# Changing a minibinder against a RinA family phage transcriptional activator

Target sequence (possibly one domain of the activator): MAETAEQYFKCYYSGKWEHDLAWRIHDLKYSHSTQDENVGGGRVKNVNTTLNSTIANIAAVEDDKIVRELRHKIETVKNYELSLDDYHVNLLKLRYAKKRHTWINDSNRLYKSVRQCQSDLKAIKDDFTQSVLFQPVENSTP

Starting minibinder, 66 residues: QRLLLRDAEARRRARRALEEFRARYGDAEAVLIRRRRGINGSEQYMVLFRYADQNYYVPVPIPADQ

The two are predicted to dock like this:
């Protein structure tokens, strides 16, 4: 059901979720106008109707479940980043970038051994899992 | 443990974080505050904000009183 820490970092740092969000918003904004164009014949009517449809579509974007889920996922990683220092953020950016880098290159950039970087990445993923994904909100009742 | 704010500085930072969250996302409420050690060794509070059926976990760092 839930994405793993690996999937969160991969989809966030590659830009996939920002891309998917932009496409979903675009589809929502223009799907209503396509229906109006298929029904209507008068272009003068569409000028005022298109503006009102665009305003209505903007409100529908804010209520859309997929838009809300993508924004939530993006903000989840952004908020987690606030808990990290520069080294750990750079490690994530290097390891989850679209372009693949070798561990040797990444560790040299970070001034640490490959083993240390791998251990630190595992620690980040475990920490994200515990502190963000498996938050114990539901044991709140004494 | 839950929603317990035992540190006056932590309460001030959580209130500020809530105000900033509300400025970005509209009405939200704080549900849970937890103290934890972050990956870099620093102490943090993790504040849970609920907004529109979603949970947002926002770290509020505790300054090192170096």
């Amino acid at each position: 059901m839930a994405e793993t820490a690996e999937q969160y970092f991969k989809c966030y740092y590659s830009g996939k979720w920002e891309h998917d969000l932009a496409w979903r918003i675009h589809d929502l904004k223009y799907s209503h106008s396509t229906q109006d164009e298929n029904v209507g014949g008068g272009r003068v009517k569409n000028v005022n109707t298109t503006l009102n449809s665009t305003i209505a579509n903007i409100a529908a974007v804010e209520d859309d479940k997929i838009v809300r889920e993508l924004r939530h996922k993006i903000e989840t990683v952004k908020n987690y980043e606030l808990s990290l220092d520069d080294y750990h953020v750079n490690l994530l950016k290097l390891r989850y970038a679209k372009k693949r880098h070798t561990w040797i290159n990444d560790s040299n950039r970070l001034y640490k051994s490959v083993r240390q970087c791998q251990s630190d990445l595992k620690a980040i993923k475990d920490d994200f899992t515990q502190s963000v994904l498996f938050q114990p909100v539901e044991n709140s009742t004494p | 443990q839950r929603l317990l704010l035992r540190d006056a500085e932590a309460r001030r930072r959580a209130r500020r974080a809530l105000e900033e969250f509300r400025a970005r996302y509209g009405d939200a409420e704080a549900v849970l505050i937890r103290r934890r050690r972050g990956i870099n060794g620093s102490e943090q509070y993790m504040v849970l904000f609920r907004y529109a059926d979603q949970n947002y976990y926002v770290p509020v760092p505790i300054p090192a009183d170096q």

The site lay mostly on the target's helices, running from Arg68, His72 and Glu75 past Asn79 and Ser83 to a patch around His88, Ile124 and Asp127, with Gln135 on a loop. The binder met it with three strands, their loops and part of a helix. All structures and outcomes here were predicted by computation, and none was measured.

Each design was made from, and compared with, the best one so far, called the baseline. Changes always refer to binder residues.

## Design 1: N55Y

Asn55, on strand 3, hydrogen-bonded through its backbone to the target's His72. With tyrosine there, the prediction was about the same, and the baseline stayed. The bond survived, as one might expect when the main chain makes it, and the binder's Ala52 added a backbone bond to target Arg68.

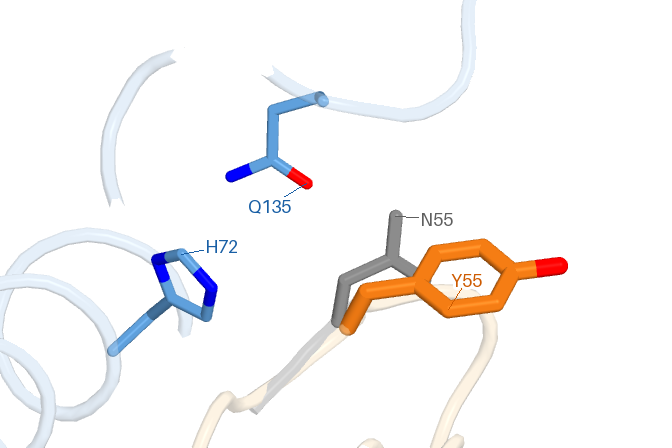
N55Y, with the old side chain in gray, the new one in orange, and target His72 and Gln135 in blue. Here and below, any dashes link polar atoms that lie close in one sampled model; the text goes by what most predictions agree on, which may be fewer bonds.

## Design 2: R36M, A52N, Y56Q

Arg36 on strand 1 formed a salt bridge with target Asp127 and lay against Ser131. Loop residue Ala52 touched target Arg68, and Tyr56 on strand 3 rested on target His72 and Glu75. The calculation strongly disfavored the combination. It could not place the binder reliably, so there were no new contacts to interpret. Losing the charge or the aromatic ring may have been responsible.

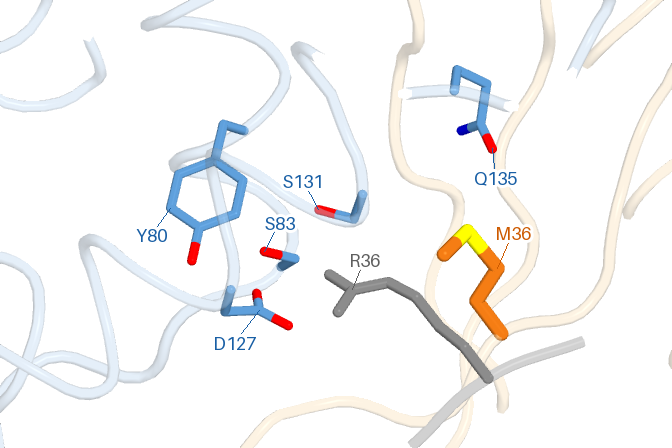
R36M, laid onto the earlier design's pose, near target Ser83, Asp127 and Ser131.

## Design 3: A52D

This time Ala52, which sat against target Arg68, was changed alone. The result was a predicted gain and became the baseline. Aspartate kept the contact and added a salt bridge to Arg68, so the benefit probably came from placing a negative charge beside a positive one.

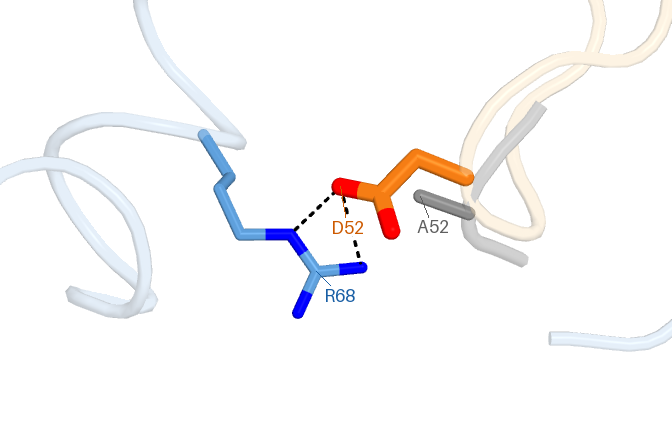
A52D beside target Arg68.

## Design 4: Y25H, I39V, I62V

Tyr25 on the helix touched and hydrogen-bonded to target Glu75. Loop residue Ile39 nestled among target Leu84, His88, Ala123, Ile124 and Asp127, while the binder's Ile62 had no lasting contact. By the model, binding was about as likely as before, so none was kept.

His25 preserved the Glu75 interactions and Val62 stayed free. The shorter Val39 gave up target Leu84 and Ala123 but held the rest of the patch, which was apparently enough.

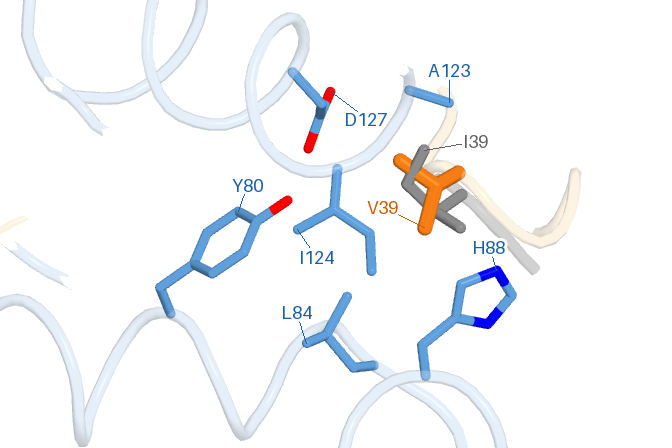
I39V among target Leu84, His88, Ala123, Ile124 and Asp127.

## Design 5: Y25H, Q54F, Y57H

Tyr25 was again the partner of target Glu75, while on strand 3, Gln54 touched target His72 and Tyr57 touched target Gln135. The calculation favored this set, and all three changes were carried forward.

Phe54 spread across target Arg68, Glu69 and His72. His57 contacted target Val132 and Gln135 and hydrogen-bonded to the Val132 backbone. His25 kept just its hydrogen bond, and binder Val58 eased off target Asn79. A broad ring and a new backbone bond are plausible benefits, but neither change was tested alone.

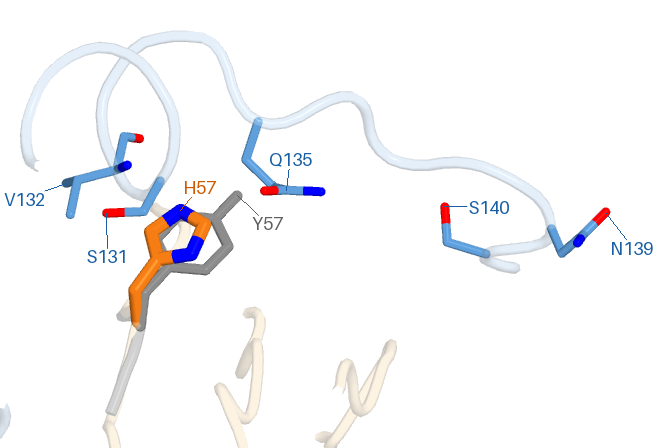
Y57H near target Ser131, Val132 and Gln135.

## Design 6: F49I

Phe49 sat on strand 2 without a consistent target contact. Isoleucine made the design more likely to bind, by the model, and joined the baseline. It made no regular contact either, so the contacts do not explain the gain. Beta-branched residues generally suit strands, which might have helped.

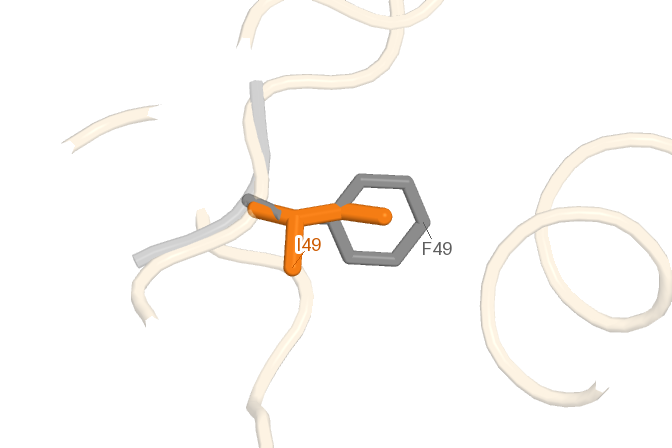
F49I, with no target residue close enough to draw.

## Design 7: S42R

Ser42, also on strand 2, had no stable partner on the target. Arginine brought neither a predicted gain nor a loss and was not kept. It found no partner itself. Elsewhere, binder Arg34 settled against target Gln135, while binder Gln44 and Asn55 lost hydrogen bonds.

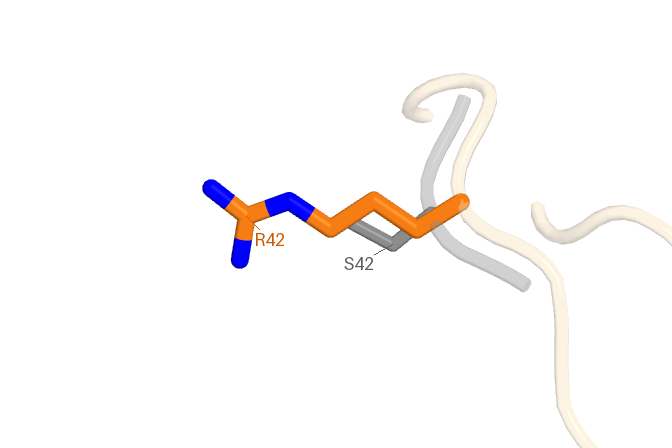
S42R, with no target residue near enough to show.

## Design 8: N40Q, Q44S, D53E

In the loops, Asn40 hydrogen-bonded to target Asp85 and Asp53 paired with target Arg68. Gln44 on strand 2 lay against target Ser83 and bonded to its backbone. Together the changes gave a predicted loss and were dropped.

Gln40 still touched target Asp85 but bonded to the Ser83 backbone instead, and Ser44 lost contact. Glu53 kept its salt bridge, though binder Asp52 lost a backbone bond to target Arg68. Side-chain length may matter at these positions even when polarity is conserved.

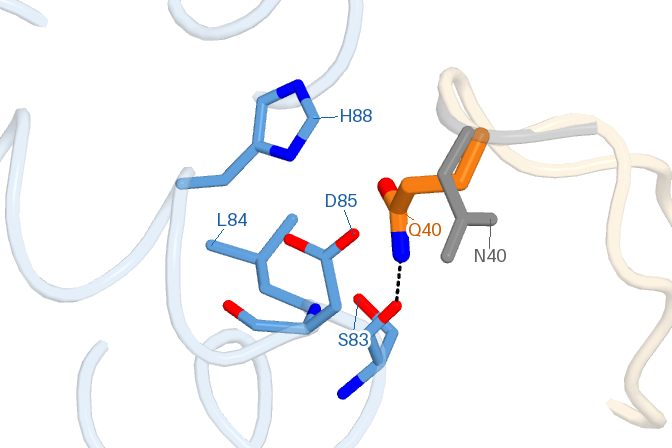
N40Q near target Ser83, Asp85 and His88.

## Design 9: L48Y, Y56N, P59Y

Leu48 on strand 2 had no regular contact. On strand 3, Tyr56 covered target His72 and Glu75, and Pro59 fitted against target Asn79, Leu82 and Ser83. By the model, this design was much less likely to bind.

Tyr48 only grazed target Gln135, Asn56 traded target Glu75 for bonds to Thr76 and Asn79, and Tyr59 reached target Tyr80 and Ser131. Other contacts appeared, but binder Arg34, Asp52 and Asp53 lost polar interactions. The new arrangement probably could not replace the original fit of strand 3.

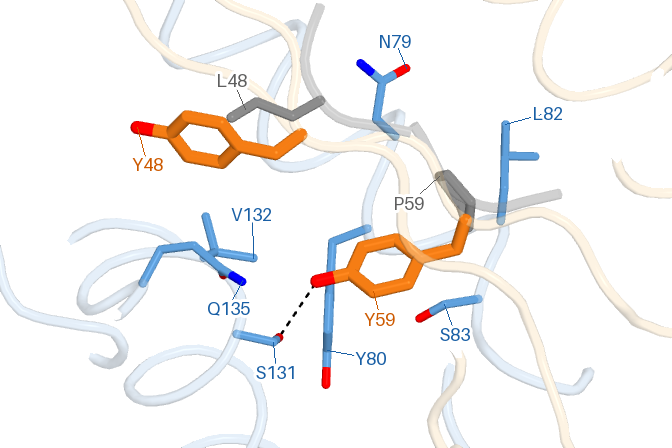
P59Y and L48Y, with target Asn79, Tyr80, Ser83, Ser131 and Gln135.

## Design 10: R36Q

Arg36, which paired with target Asp127 and touched Ser131, was changed on its own. A large predicted loss followed. Glutamine lost the salt bridge and merely brushed Ser131, and binder Arg34 and Gln44 lost their bonds to the target backbone. Arginine's charge and reach seem to have anchored this region.

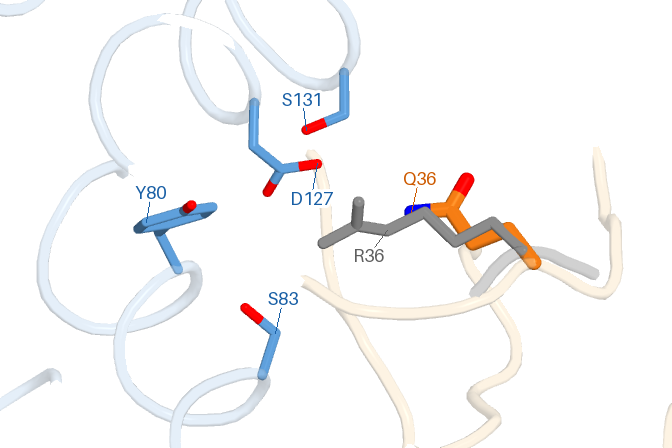
R36Q facing target Ser83, Asp127 and Ser131.

## Design 11: L3R

Leu3, early in the helix, did not engage the target. The calculation was essentially indifferent to arginine, and the baseline stood. The new side chain also stayed out of the interface, presumably leaving its charge little to act on.

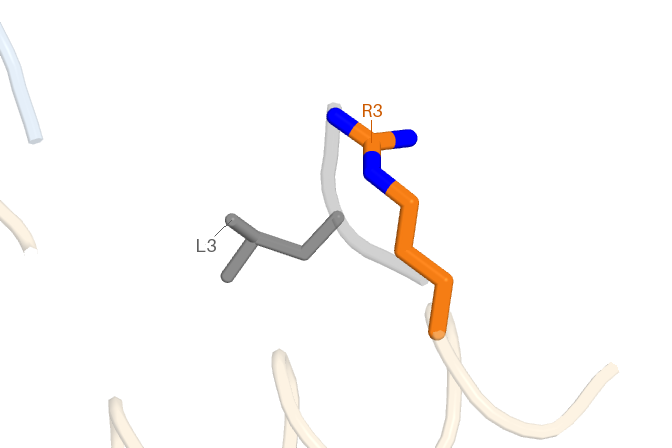
L3R, with the old binder laid onto the new pose and no target residue in range.

## Design 12: L32T, F54R, N55T

Leu32 on strand 1 skimmed target Pro136 and Glu138. Phe54 covered target Arg68, Glu69 and His72, and binder Asn55 bonded to target His72 and Gln135. The prediction came out about level, so the set was left behind.

Arg54 gained a salt bridge to target Glu69, Thr55 kept only the backbone bond, and Thr32 lost contact. Binder Arg34, Asp52 and Asp53 also lost polar interactions, which may have offset the new bridge.

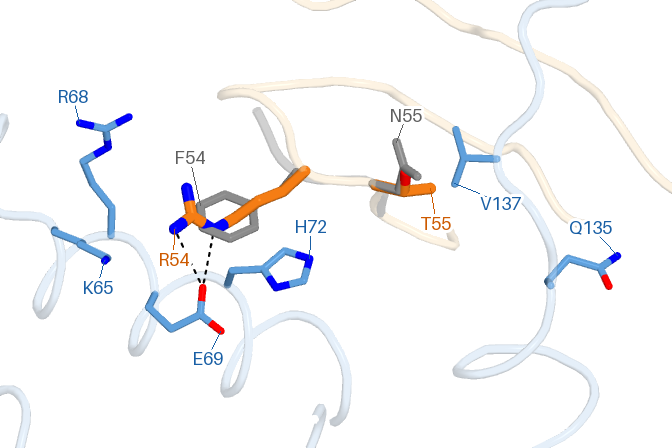
F54R and N55T near target Arg68, Glu69, His72 and Gln135.

## Design 13: G38A, I39V, V58I

Gly38 on strand 1 had no lasting contact, Ile39 now touched target Leu84, His88 and Asp127, and Val58 on strand 3 just reached target Asn79. This combination was favored by the calculation and became the baseline.

Ala38 lightly touched target Ser83, Val39 sat against target His88, Ile124 and Asp127, and Ile58 made fuller contact with target Asn79. Binder Gln44 lost its hydrogen bond. A closer nonpolar fit may explain the gain, though no single change can be credited.

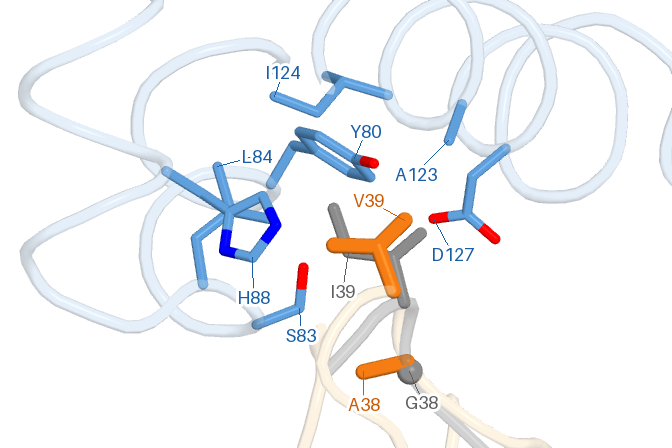
I39V and G38A with target Ser83, His88, Ile124 and Asp127.

## Design 14: R36K, N40A, Y51H

Arg36 now bonded to target Ser83 as well as pairing with Asp127. Binder Asn40 bonded to target Asp85, and Tyr51 on strand 2 had no regular partner. The outcome was a large predicted loss.

None of the new side chains held a contact. Binder Arg37 took over target Ser83 and Asp127, while binder Arg24 and His25 lost their bonds to target Glu75. Lysine may have been a poor substitute for arginine's forked hydrogen-bonding group.

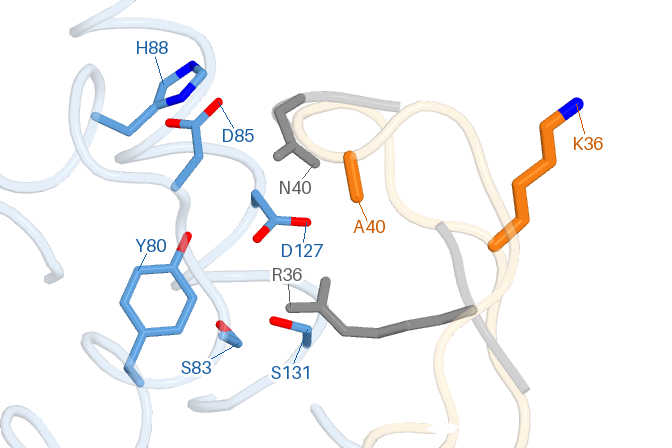
R36K and N40A near target Ser83, Asp85 and Asp127.

## Design 15: A14G, R36K, N40A

The same changes to Arg36 and Asn40, partners of target Asp127 and Asp85, came with one at Ala14, a helix residue outside the interface. The calculation strongly disfavored this set too.

Lys36 and Ala40 again lost contact, Gly14 made none, and the binder shifted, with its Arg37 stepping in as before. The shared pair of changes was the likely cause, but their effects could not be separated.

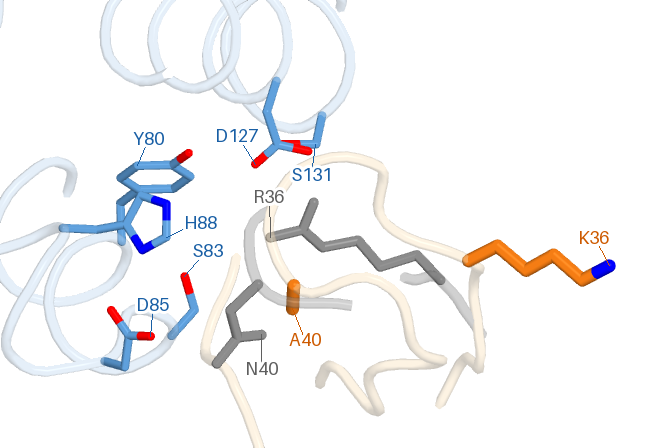
R36K and N40A with target Asp85, His88, Asp127 and Ser131.

## Design 16: R2M

Arg2, at the start of the helix, had no consistent contact with the target. Methionine left binding about as likely, by the model, and was not adopted. It made no contact either, suggesting that this charge mattered little to the interface.

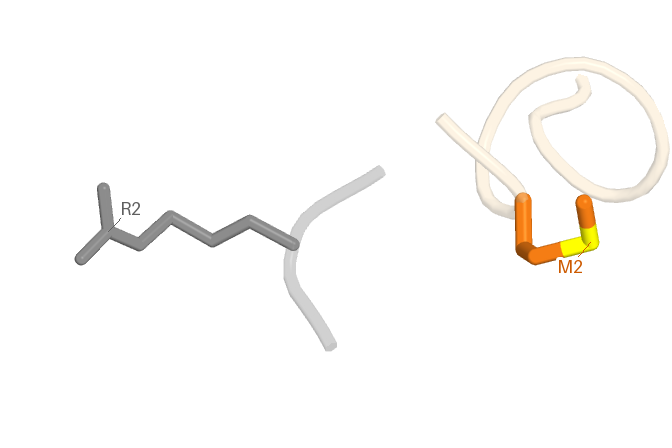
R2M, with the old binder laid onto the new pose and no target residue nearby.

## Design 17: V39N

Val39 sat against target His88, Ile124 and Asp127. Asparagine made the design far less likely to bind, by the model. Only the Asp127 contact remained, and the binder's neighboring Asn40 no longer rested on target Asp85. Since isoleucine and valine both suited this spot, it probably needs a nonpolar group, as an amide is costly to take out of water.

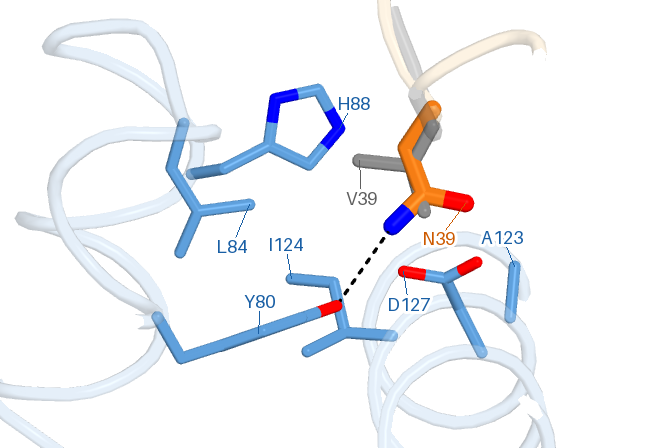
V39N among target His88, Ile124 and Asp127.

## Design 18: E20R

Glu20 on the helix had no stable target partner. Reversing its charge produced no clear predicted change, so the baseline held. Arg20 likewise found no partner, which probably explains the indifference.

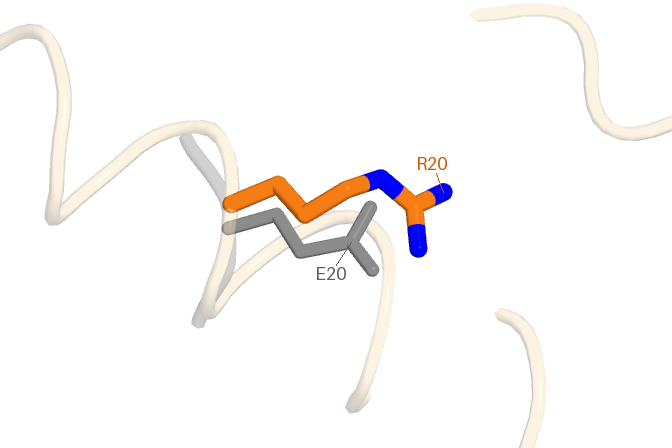
E20R, with no target residue within drawing distance.

## Design 19: R34S

Arg34 on strand 1 bonded to the backbone of target Ser131 and lay against Gln135. The calculation neither favored nor disfavored serine, and arginine stayed. Both interactions disappeared, so they apparently contributed little, perhaps because water competes well for such polar contacts.

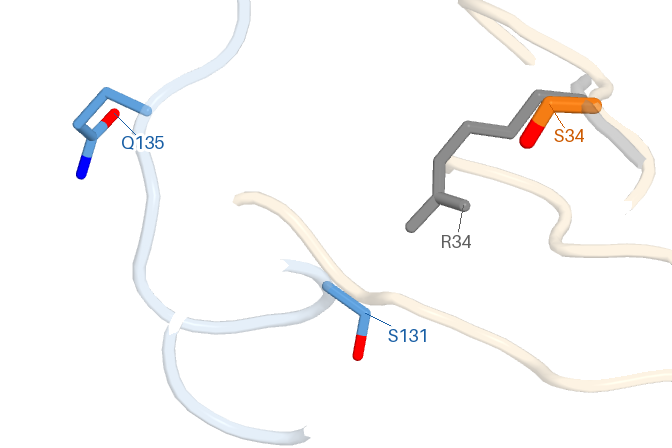
R34S beside target Ser131 and Gln135.

## The final design

Design 13 was the best overall, a large predicted gain over the start, with a confidently modelled interface. It carried Y25H, G38A, I39V, F49I, A52D, Q54F, Y57H and V58I.

Final sequence: QRLLLRDAEARRRARRALEEFRARHGDAEAVLIRRRRAVNGSEQYMVLIRYDDFNYHIPVPIPADQ

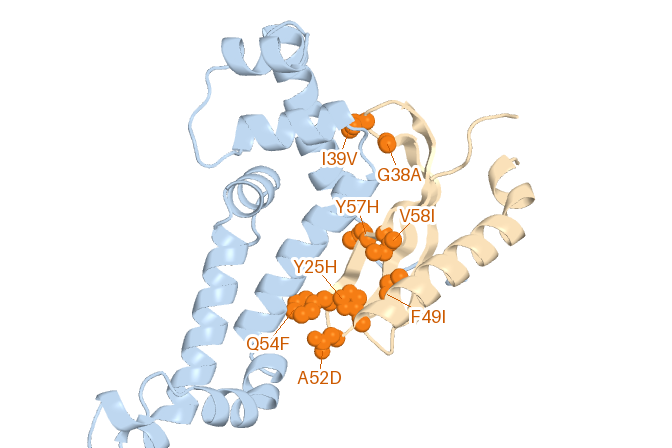
The final complex, with the target in pale blue, the binder in pale orange, and side chains that differ from the start as orange spheres.

## What this target wants from a binder

The predictions most clearly favored arginine at binder position 36, facing target Asp127, and a branched nonpolar residue at 39, against target His88 and Ile124. They also favored aspartate at 52 beside target Arg68 and, for reasons the contacts did not show, isoleucine at 49.

Evidence for strand 3 came mostly from grouped changes. The favored arrangement put binder Phe54 and Tyr56 around target His72, binder His57 at the backbone of target Val132, and binder Ile58 and Pro59 against target Asn79. It also kept binder Asn40 on target Asp85, and binder Arg24 and His25 on target Glu75.

By the model, the things to avoid were replacing Arg36, putting a polar amide at 39, and swapping out Tyr56 and Pro59 or resizing Asn40 and Gln44 in the combinations tried. The single changes at binder positions 2, 3, 20, 34, 42 and 55 made little predicted difference.